# An antibody Fv against a pyruvate dehydrogenase component

The target, from the dihydrolipoyllysine-residue acetyltransferase component of an Actinomycetota pyruvate dehydrogenase complex: MSVEVLFPSLSRTEPDAEGVVVTWFVGEGDFVTQNQLIAEVQVDKLDAEVLAPMAGTLRIVTNEGEVARQSSVVAYIDEARQVNL

The starting antibody Fv: VH: EVQLVQSGAEVKKPGASVKVSCKASGYDFTRYMMHWVRQAPGQGLEWIGGITALVDFTKYRQKFQGRVTMTADTSTSTVYMELSSLRSEDTAVYYCARPPPSPDPGYKPPWLDVWGQGTLVTVSS VL: DVQVTQSPSSLSASVGDRVTITCRSSQSLKRVFVGNKLSWYLHKPGKAPQLLIYEASNRASGVPDRFSGSGSGTDFTLTISSLQPEDFATYYCMQSLRLPYTFGQGTKVEIK

The two are predicted to dock like this:
Amino acid sequence: MSVEVLFPSLSRTEPDAEGVVVTWFVGEGDFVTQNQLIAEVQVDKLDAEVLAPMAGTLRIVTNEGEVARQSSVVAYIDEARQVNL
Amino acid sequence: EVQLVQSGAEVKKPGASVKVSCKASGYDFTRYMMHWVRQAPGQGLEWIGGITALVDFTKYRQKFQGRVTMTADTSTSTVYMELSSLRSEDTAVYYCARPPPSPDPGYKPPWLDVWGQGTLVTVSS
Amino acid sequence: DVQVTQSPSSLSASVGDRVTITCRSSQSLKRVFVGNKLSWYLHKPGKAPQLLIYEASNRASGVPDRFSGSGSGTDFTLTISSLQPEDFATYYCMQSLRLPYTFGQGTKVEIK
Repeated sequence: MSVEVLFPSLSRTEPDAEGVVVTWFVGEGDFVTQNQLIAEVQVDKLDAEVLAPMAGTLRIVTNEGEVARQSSVVAYIDEARQVNL
Repeated sequence: EVQLVQSGAEVKKPGASVKVSCKASGYDFTRYMMHWVRQAPGQGLEWIGGITALVDFTKYRQKFQGRVTMTADTSTSTVYMELSSLRSEDTAVYYCARPPPSPDPGYKPPWLDVWGQGTLVTVSS
Repeated sequence: DVQVTQSPSSLSASVGDRVTITCRSSQSLKRVFVGNKLSWYLHKPGKAPQLLIYEASNRASGVPDRFSGSGSGTDFTLTISSLQPEDFATYYCMQSLRLPYTFGQGTKVEIK
């Protein structure tokens, strides 16, 4: 199972405004934990941190410096392997 | 039909600044990063930085941070790269280059398919 | 930063020879949804660099089929199956996994 990582909605007055992924703090294929800081994004003058919505393996869609819409998919997280406990 | 046309050769003294232009035609240049790459004599290609004009985003290689500024003028479809505090080691051919446009919202090709003709900047005392 | 290293730095070969250039990355360049973030460029004195191969193995438009790319992850190869006189140039790999993009140091191919 994979979970979408979305570009956050930063501008309530301009929900269609496009933004940019400023930095990925983790790489393609890295294991991330829930609520881990994984990226910084920007729309106009508004910055936000992107946190991992769940644990798993990151697959990046939107590269640093690429234009993306608010609420678009910027990455996927593939669900963590089953644990015995 | 896509073209990147750069400004002409420059000769500068150490400590001066140079501003190289790159005029884009045939595509919406603001949606894609414009990259700058240089080659000093006897050296390989070196990425300097890039600008994504639509979203006012710039990124520079650390060695140029503080000396390079990239700007865009959307009314003339022109990107500028200004390098200050010039040294003899900055003598190089400077290129602008762009990735291919993509209508796919989930995929932006990062490779550099169209290049400007190059601008020779010579820094000599 | 992601680093890429080419081998060899230079070579001499005859017209018709098979030439192989390698590029090694400090990190995997493989992506799940798209190809490897590795491209190859040809650069001749006095001319702009020319894209040859994108995503490790795809020839750019207009590039002769004697040029091929292979590899995945950290190890990549550019092959010229039958070297032609116009192929003397310096060849560069570039990683585009993340900014800053980085080039290999180059491989100068001399035809003798």

Binder residues are marked HC (heavy chain) or LC (light chain) and numbered sequentially along each chain. Unmarked residues belong to the target.

The site combines exposed valines on strands, V20, V22 and V67, with the acidic E18, E28, E64 and E66. The heavy chain covers the valines and G65, while the light chain meets E28 and the stretch from R59 to E64. Every structure and effect on binding here is computed, and none is measured. Each round edits the best design so far, the incumbent.

## Around E64, G65 and the valines

LC L99, in CDR-L3, rests against E64, so what happens when LC L99K offers that glutamate a positive charge? The predicted effect is negative. The model cannot place this variant reliably, which leaves the cause open, but an opposite charge nearby is evidently not enough.

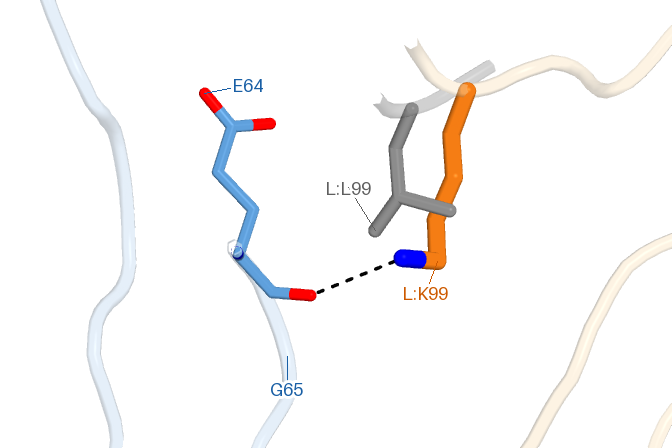
LC L99K beside E64 and G65, with the old side chain gray, the new one orange and target residues blue. These views use one predicted model apiece and draw its polar contacts as dashes; the text goes by what most predictions agree on, which may be fewer bonds.

How does HC T52H fare, replacing a CDR-H2 threonine that hydrogen-bonds to the G65 backbone? It comes out behind in the prediction. No dependable structure emerges, though a bulky ring probably cannot reproduce the bond made by a short hydroxyl side chain.

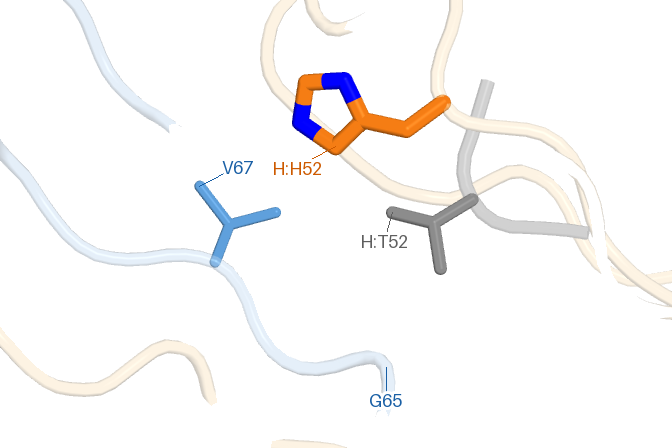
HC T52H with target G65 and V67.

Does a polar ring, through LC L99H, suit the spot where leucine meets E64? The variant is less likely to bind, by the model. Its placement is uncertain, so contacts cannot say why.

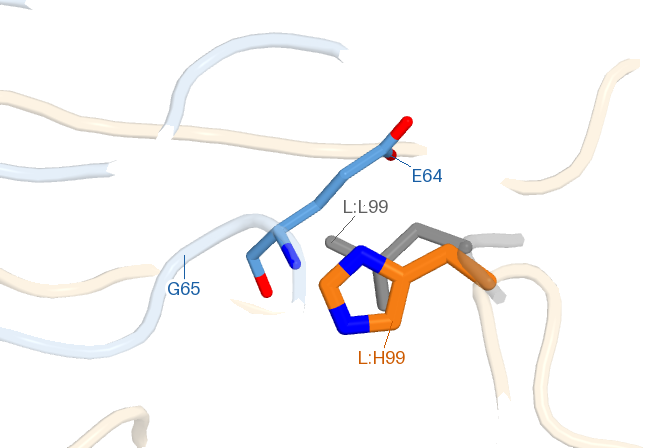
LC L99H with target E64 and G65.

HC F57 lies across V20, V22 and G65. Can another hydrophobic residue, in HC F57I, do that job? The edit is predicted to be damaging. There is no trustworthy pose to inspect, but a shorter, branched side chain plausibly covers less of this patch than a flat ring.

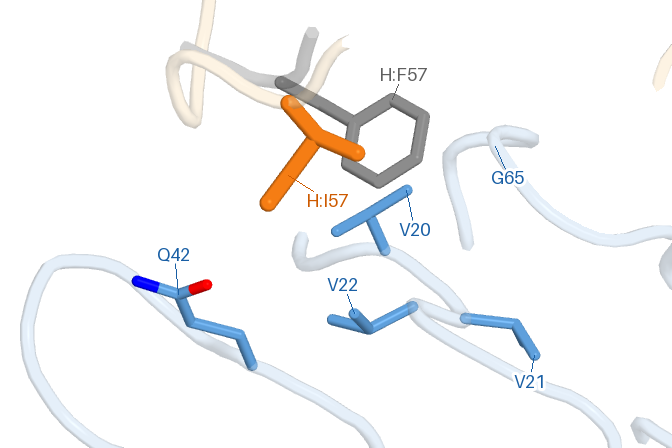
HC F57I with target V20, V22 and G65.

And what of HC L54E, where the leucine leans on V67? The predicted effect is negative, and the starting design remains the incumbent. The binding geometry is unresolved, but a carboxylate would presumably be a poor partner for valine and could repel nearby E18.

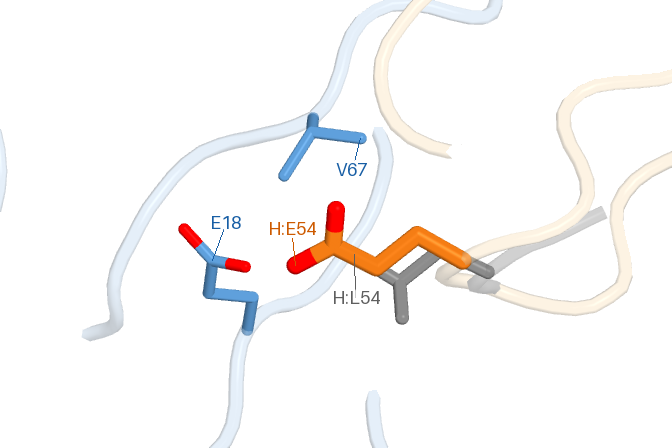
HC L54E with target E18 and V67.

## The heavy-chain loops

In CDR-H3, HC G106 only grazes V61. What does HC G106D do? It comes out far ahead in the prediction and becomes the incumbent. The aspartate forms a salt bridge with R69. The likely gain is that a nearly idle position acquires a charged partner, with no existing side chain sacrificed.

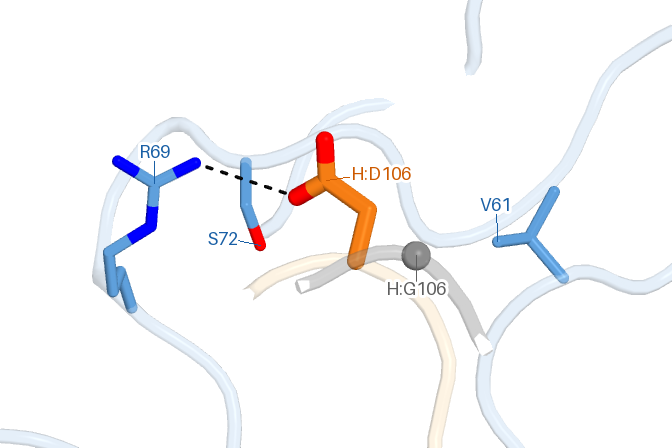
HC G106D with target V61, R69 and S72.

HC F57 now touches E64 as well as V20, V22 and G65. Does the added hydroxyl of HC F57Y matter? It is predicted to be tolerated, with no real change, so phenylalanine stays. Tyrosine keeps the packing and adds a hydrogen bond to the V22 backbone, which may only repay the cost of taking the hydroxyl out of water.

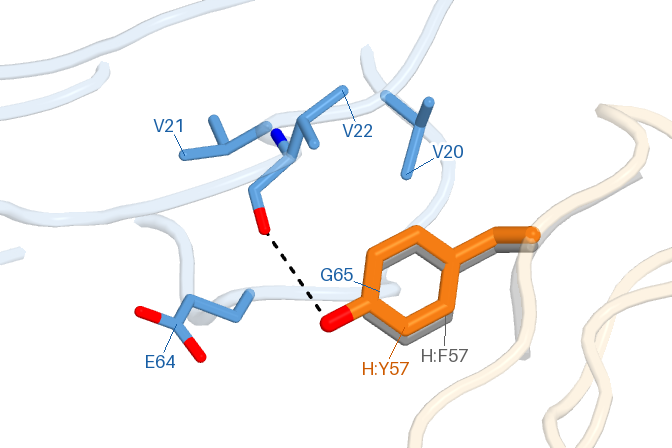
HC F57Y with target V20, V22, E64 and G65.

## The E28 loop and the G65 patch

LC R31, in CDR-L1, packs against E28 and I60, forms a salt bridge with E28, and hydrogen-bonds to N63 and the backbones of I60 and V61. What follows from LC R31N? The predicted effect is positive, and the edit is carried forward.

Asparagine lies against E28 and hydrogen-bonds to it and to the I60 backbone. Elsewhere, LC R98 loses its bond to the W24 backbone and its salt bridge with E64. The contacts alone do not explain the gain, though a compact amide may fit with less strain than a long, flexible arginine.

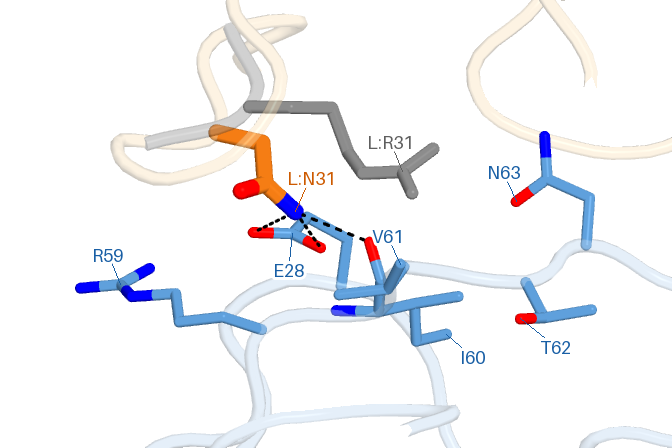
LC R31N with target E28, I60, V61 and N63.

With the light chain altered, does HC F57Y behave differently where the ring covers V20, V22, E64 and G65? The prediction is again about level, and the incumbent stands. Tyrosine packs on the same residues, this time without the backbone bond, suggesting that the ring is what counts.

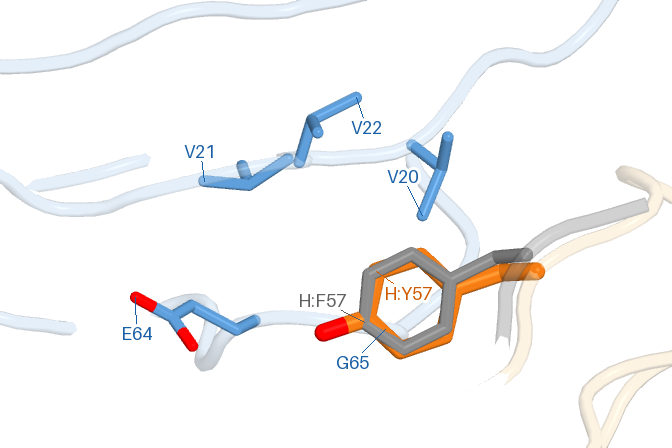
HC F57Y among target V20, V21, V22, E64 and G65.

Valine has nearly the shape of threonine, so how does HC T52V do at the position bonded to the G65 backbone? It falls far behind in the prediction. Valine still touches G65 but cannot hydrogen-bond to it. Because the edit swaps just a hydroxyl for a methyl, it points to that bond as an anchor.

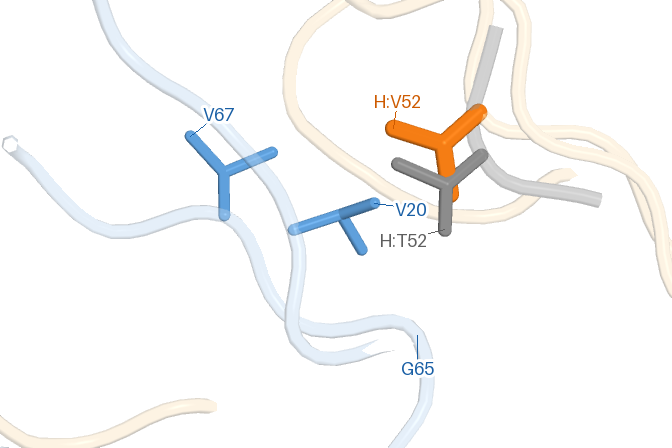
HC T52V with target V20, G65 and V67.

By this round, LC R98 merely brushes G27 and E28. What comes of shortening it with LC R98S? The edit is predicted to be advantageous and joins the incumbent. Serine makes no lasting target contact, but HC V55 now packs against Q42 and LC Y101 hydrogen-bonds to N63. Removing a large, underused side chain may let both chains settle better.

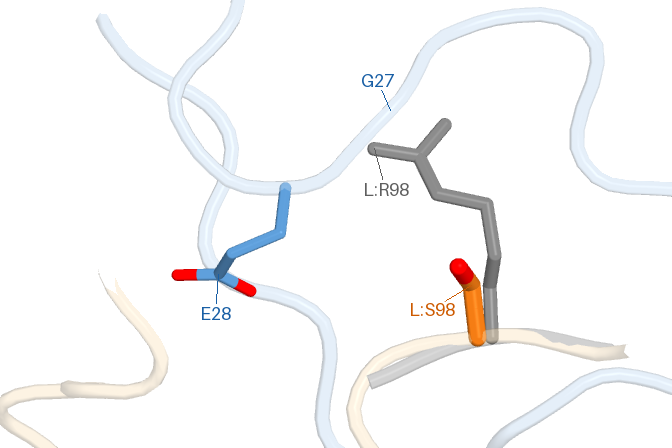
LC R98S with target G27 and E28.

Would serine also suit LC N31, which lies against E28 and bonds to it and the I60 backbone? LC N31S is less likely to bind, by the model. Serine holds no steady contact, probably because it is too short. LC V32 gains packing on R59 and the LC L97 backbone bonds to N63, but LC F33 leaves R59, LC V34 leaves V61, and LC Y101 loses its bond to N63.

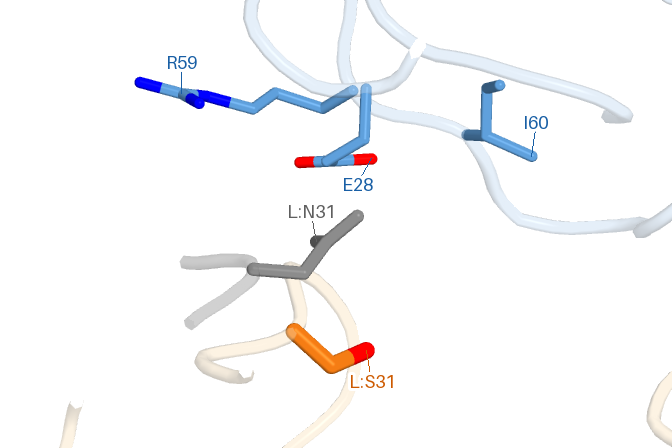
LC N31S with target E28, R59 and I60.

What if the threonine bonded to the G65 backbone gives way to a larger hydroxyl-bearing residue, in HC T52Y? The predicted effect is negative. Tyrosine hydrogen-bonds to E18 and packs against G19, V20 and V67, and the binder shifts.

New contacts appear, including a salt bridge from HC K108 to E18, while HC L54 comes off E18 and V67, and HC V55 comes off V20. The gains apparently do not make up for the lost G65 bond and displaced packing.

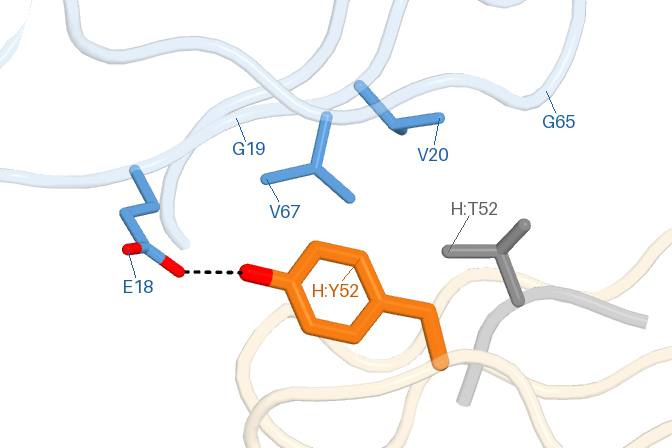
HC T52Y with target E18, G19, V20, G65 and V67.

## The light-chain loops

LC L97 sits against E28. How does the interface respond to LC L97D? The edit is predicted to be severely damaging. Aspartate only skims N63, and the bond from LC Y101 to N63 disappears. Lost packing and repulsion from E28 are both likely contributors.

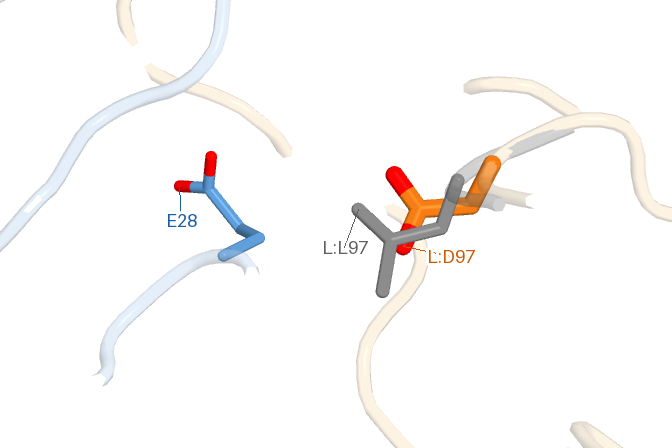
LC L97D with target E28.

LC N31 still engages E28 and the I60 backbone. With LC S98 in place, what does restoring arginine through LC N31R bring? The predicted effect is strongly negative. Arginine packs on E28 and I60, makes the E28 salt bridge and bonds to N63, but lacks the I60 backbone bond. LC V32 gains R59, while LC V34 loses V61 and LC L97 loses E28. The long side chain seems to make its contacts at its neighbours' expense.

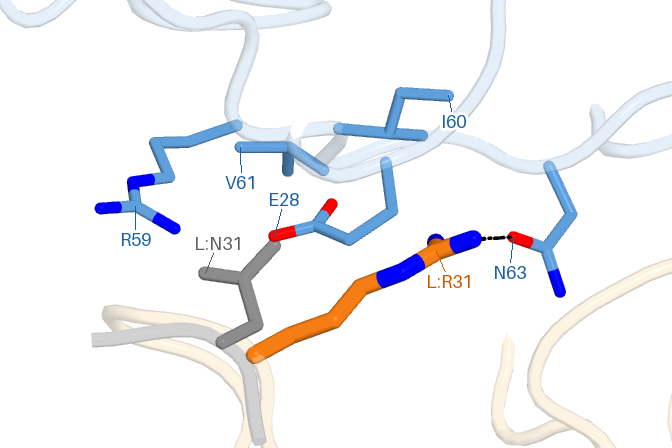
LC N31R with target E28, I60, V61 and N63.

Can a neutral amide, in LC L99N, stand in for the leucine resting on E64? The predicted effect is about neutral, so leucine is kept. Asparagine trades the packing for a hydrogen bond to E64. Since lysine and histidine both fall behind, a size near leucine's may matter more than hydrophobicity, although those edits were made on an earlier incumbent.

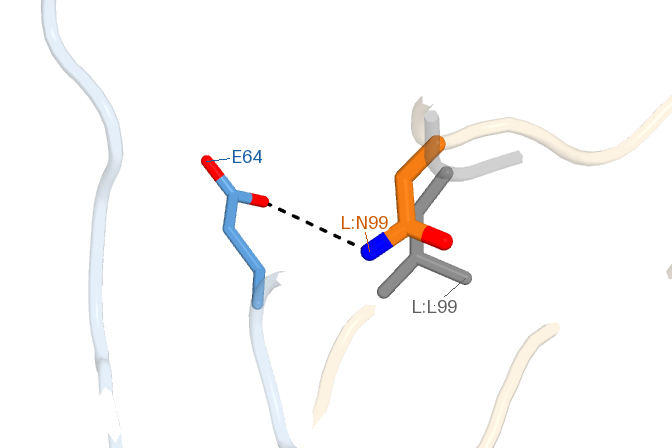
LC L99N with target E64.

## The whole interface

The best design carries HC G106D and LC R31N/R98S, and comes out far ahead of the start in the prediction, with a confidently modelled interface: VH: EVQLVQSGAEVKKPGASVKVSCKASGYDFTRYMMHWVRQAPGQGLEWIGGITALVDFTKYRQKFQGRVTMTADTSTSTVYMELSSLRSEDTAVYYCARPPPSPDPDYKPPWLDVWGQGTLVTVSS VL: DVQVTQSPSSLSASVGDRVTITCRSSQSLKNVFVGNKLSWYLHKPGKAPQLLIYEASNRASGVPDRFSGSGSGTDFTLTISSLQPEDFATYYCMQSLSLPYTFGQGTKVEIK

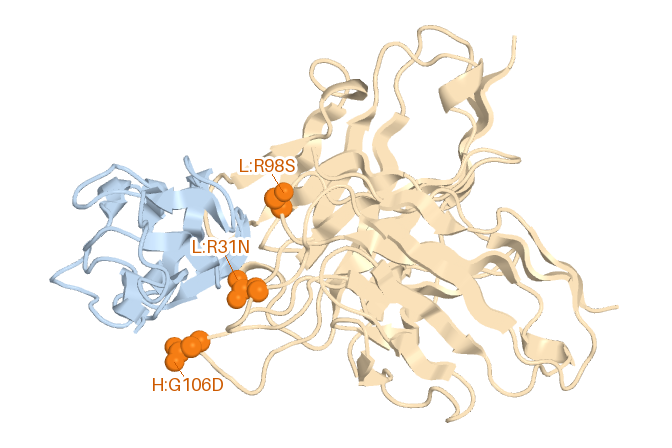
The final complex, with the target pale blue, the binder pale orange and side chains that differ from the start as orange spheres.

What, then, does this target want? On the heavy chain, the predictions favor a small hydroxyl at HC T52 for the G65 backbone, with hydrophobic cover for the valines around it: HC L54, HC V55 and an aromatic ring, phenylalanine or tyrosine, at HC 57. They strongly favor aspartate over glycine at HC 106, paired with R69.

On the light chain, they favor asparagine at LC 31 to link E28 and the I60 backbone, leucine at LC 97 against E28, a small serine at LC 98, and leucine or asparagine at LC 99 beside E64.

They disfavor acids at HC 54 and LC 97, near the target's glutamates, and long basic side chains at LC 31, LC 98 and LC 99, however attractive the charge pairing looks. They also disfavor losing the ring at HC 57 or giving up the bond to the G65 backbone, even in exchange for new contacts.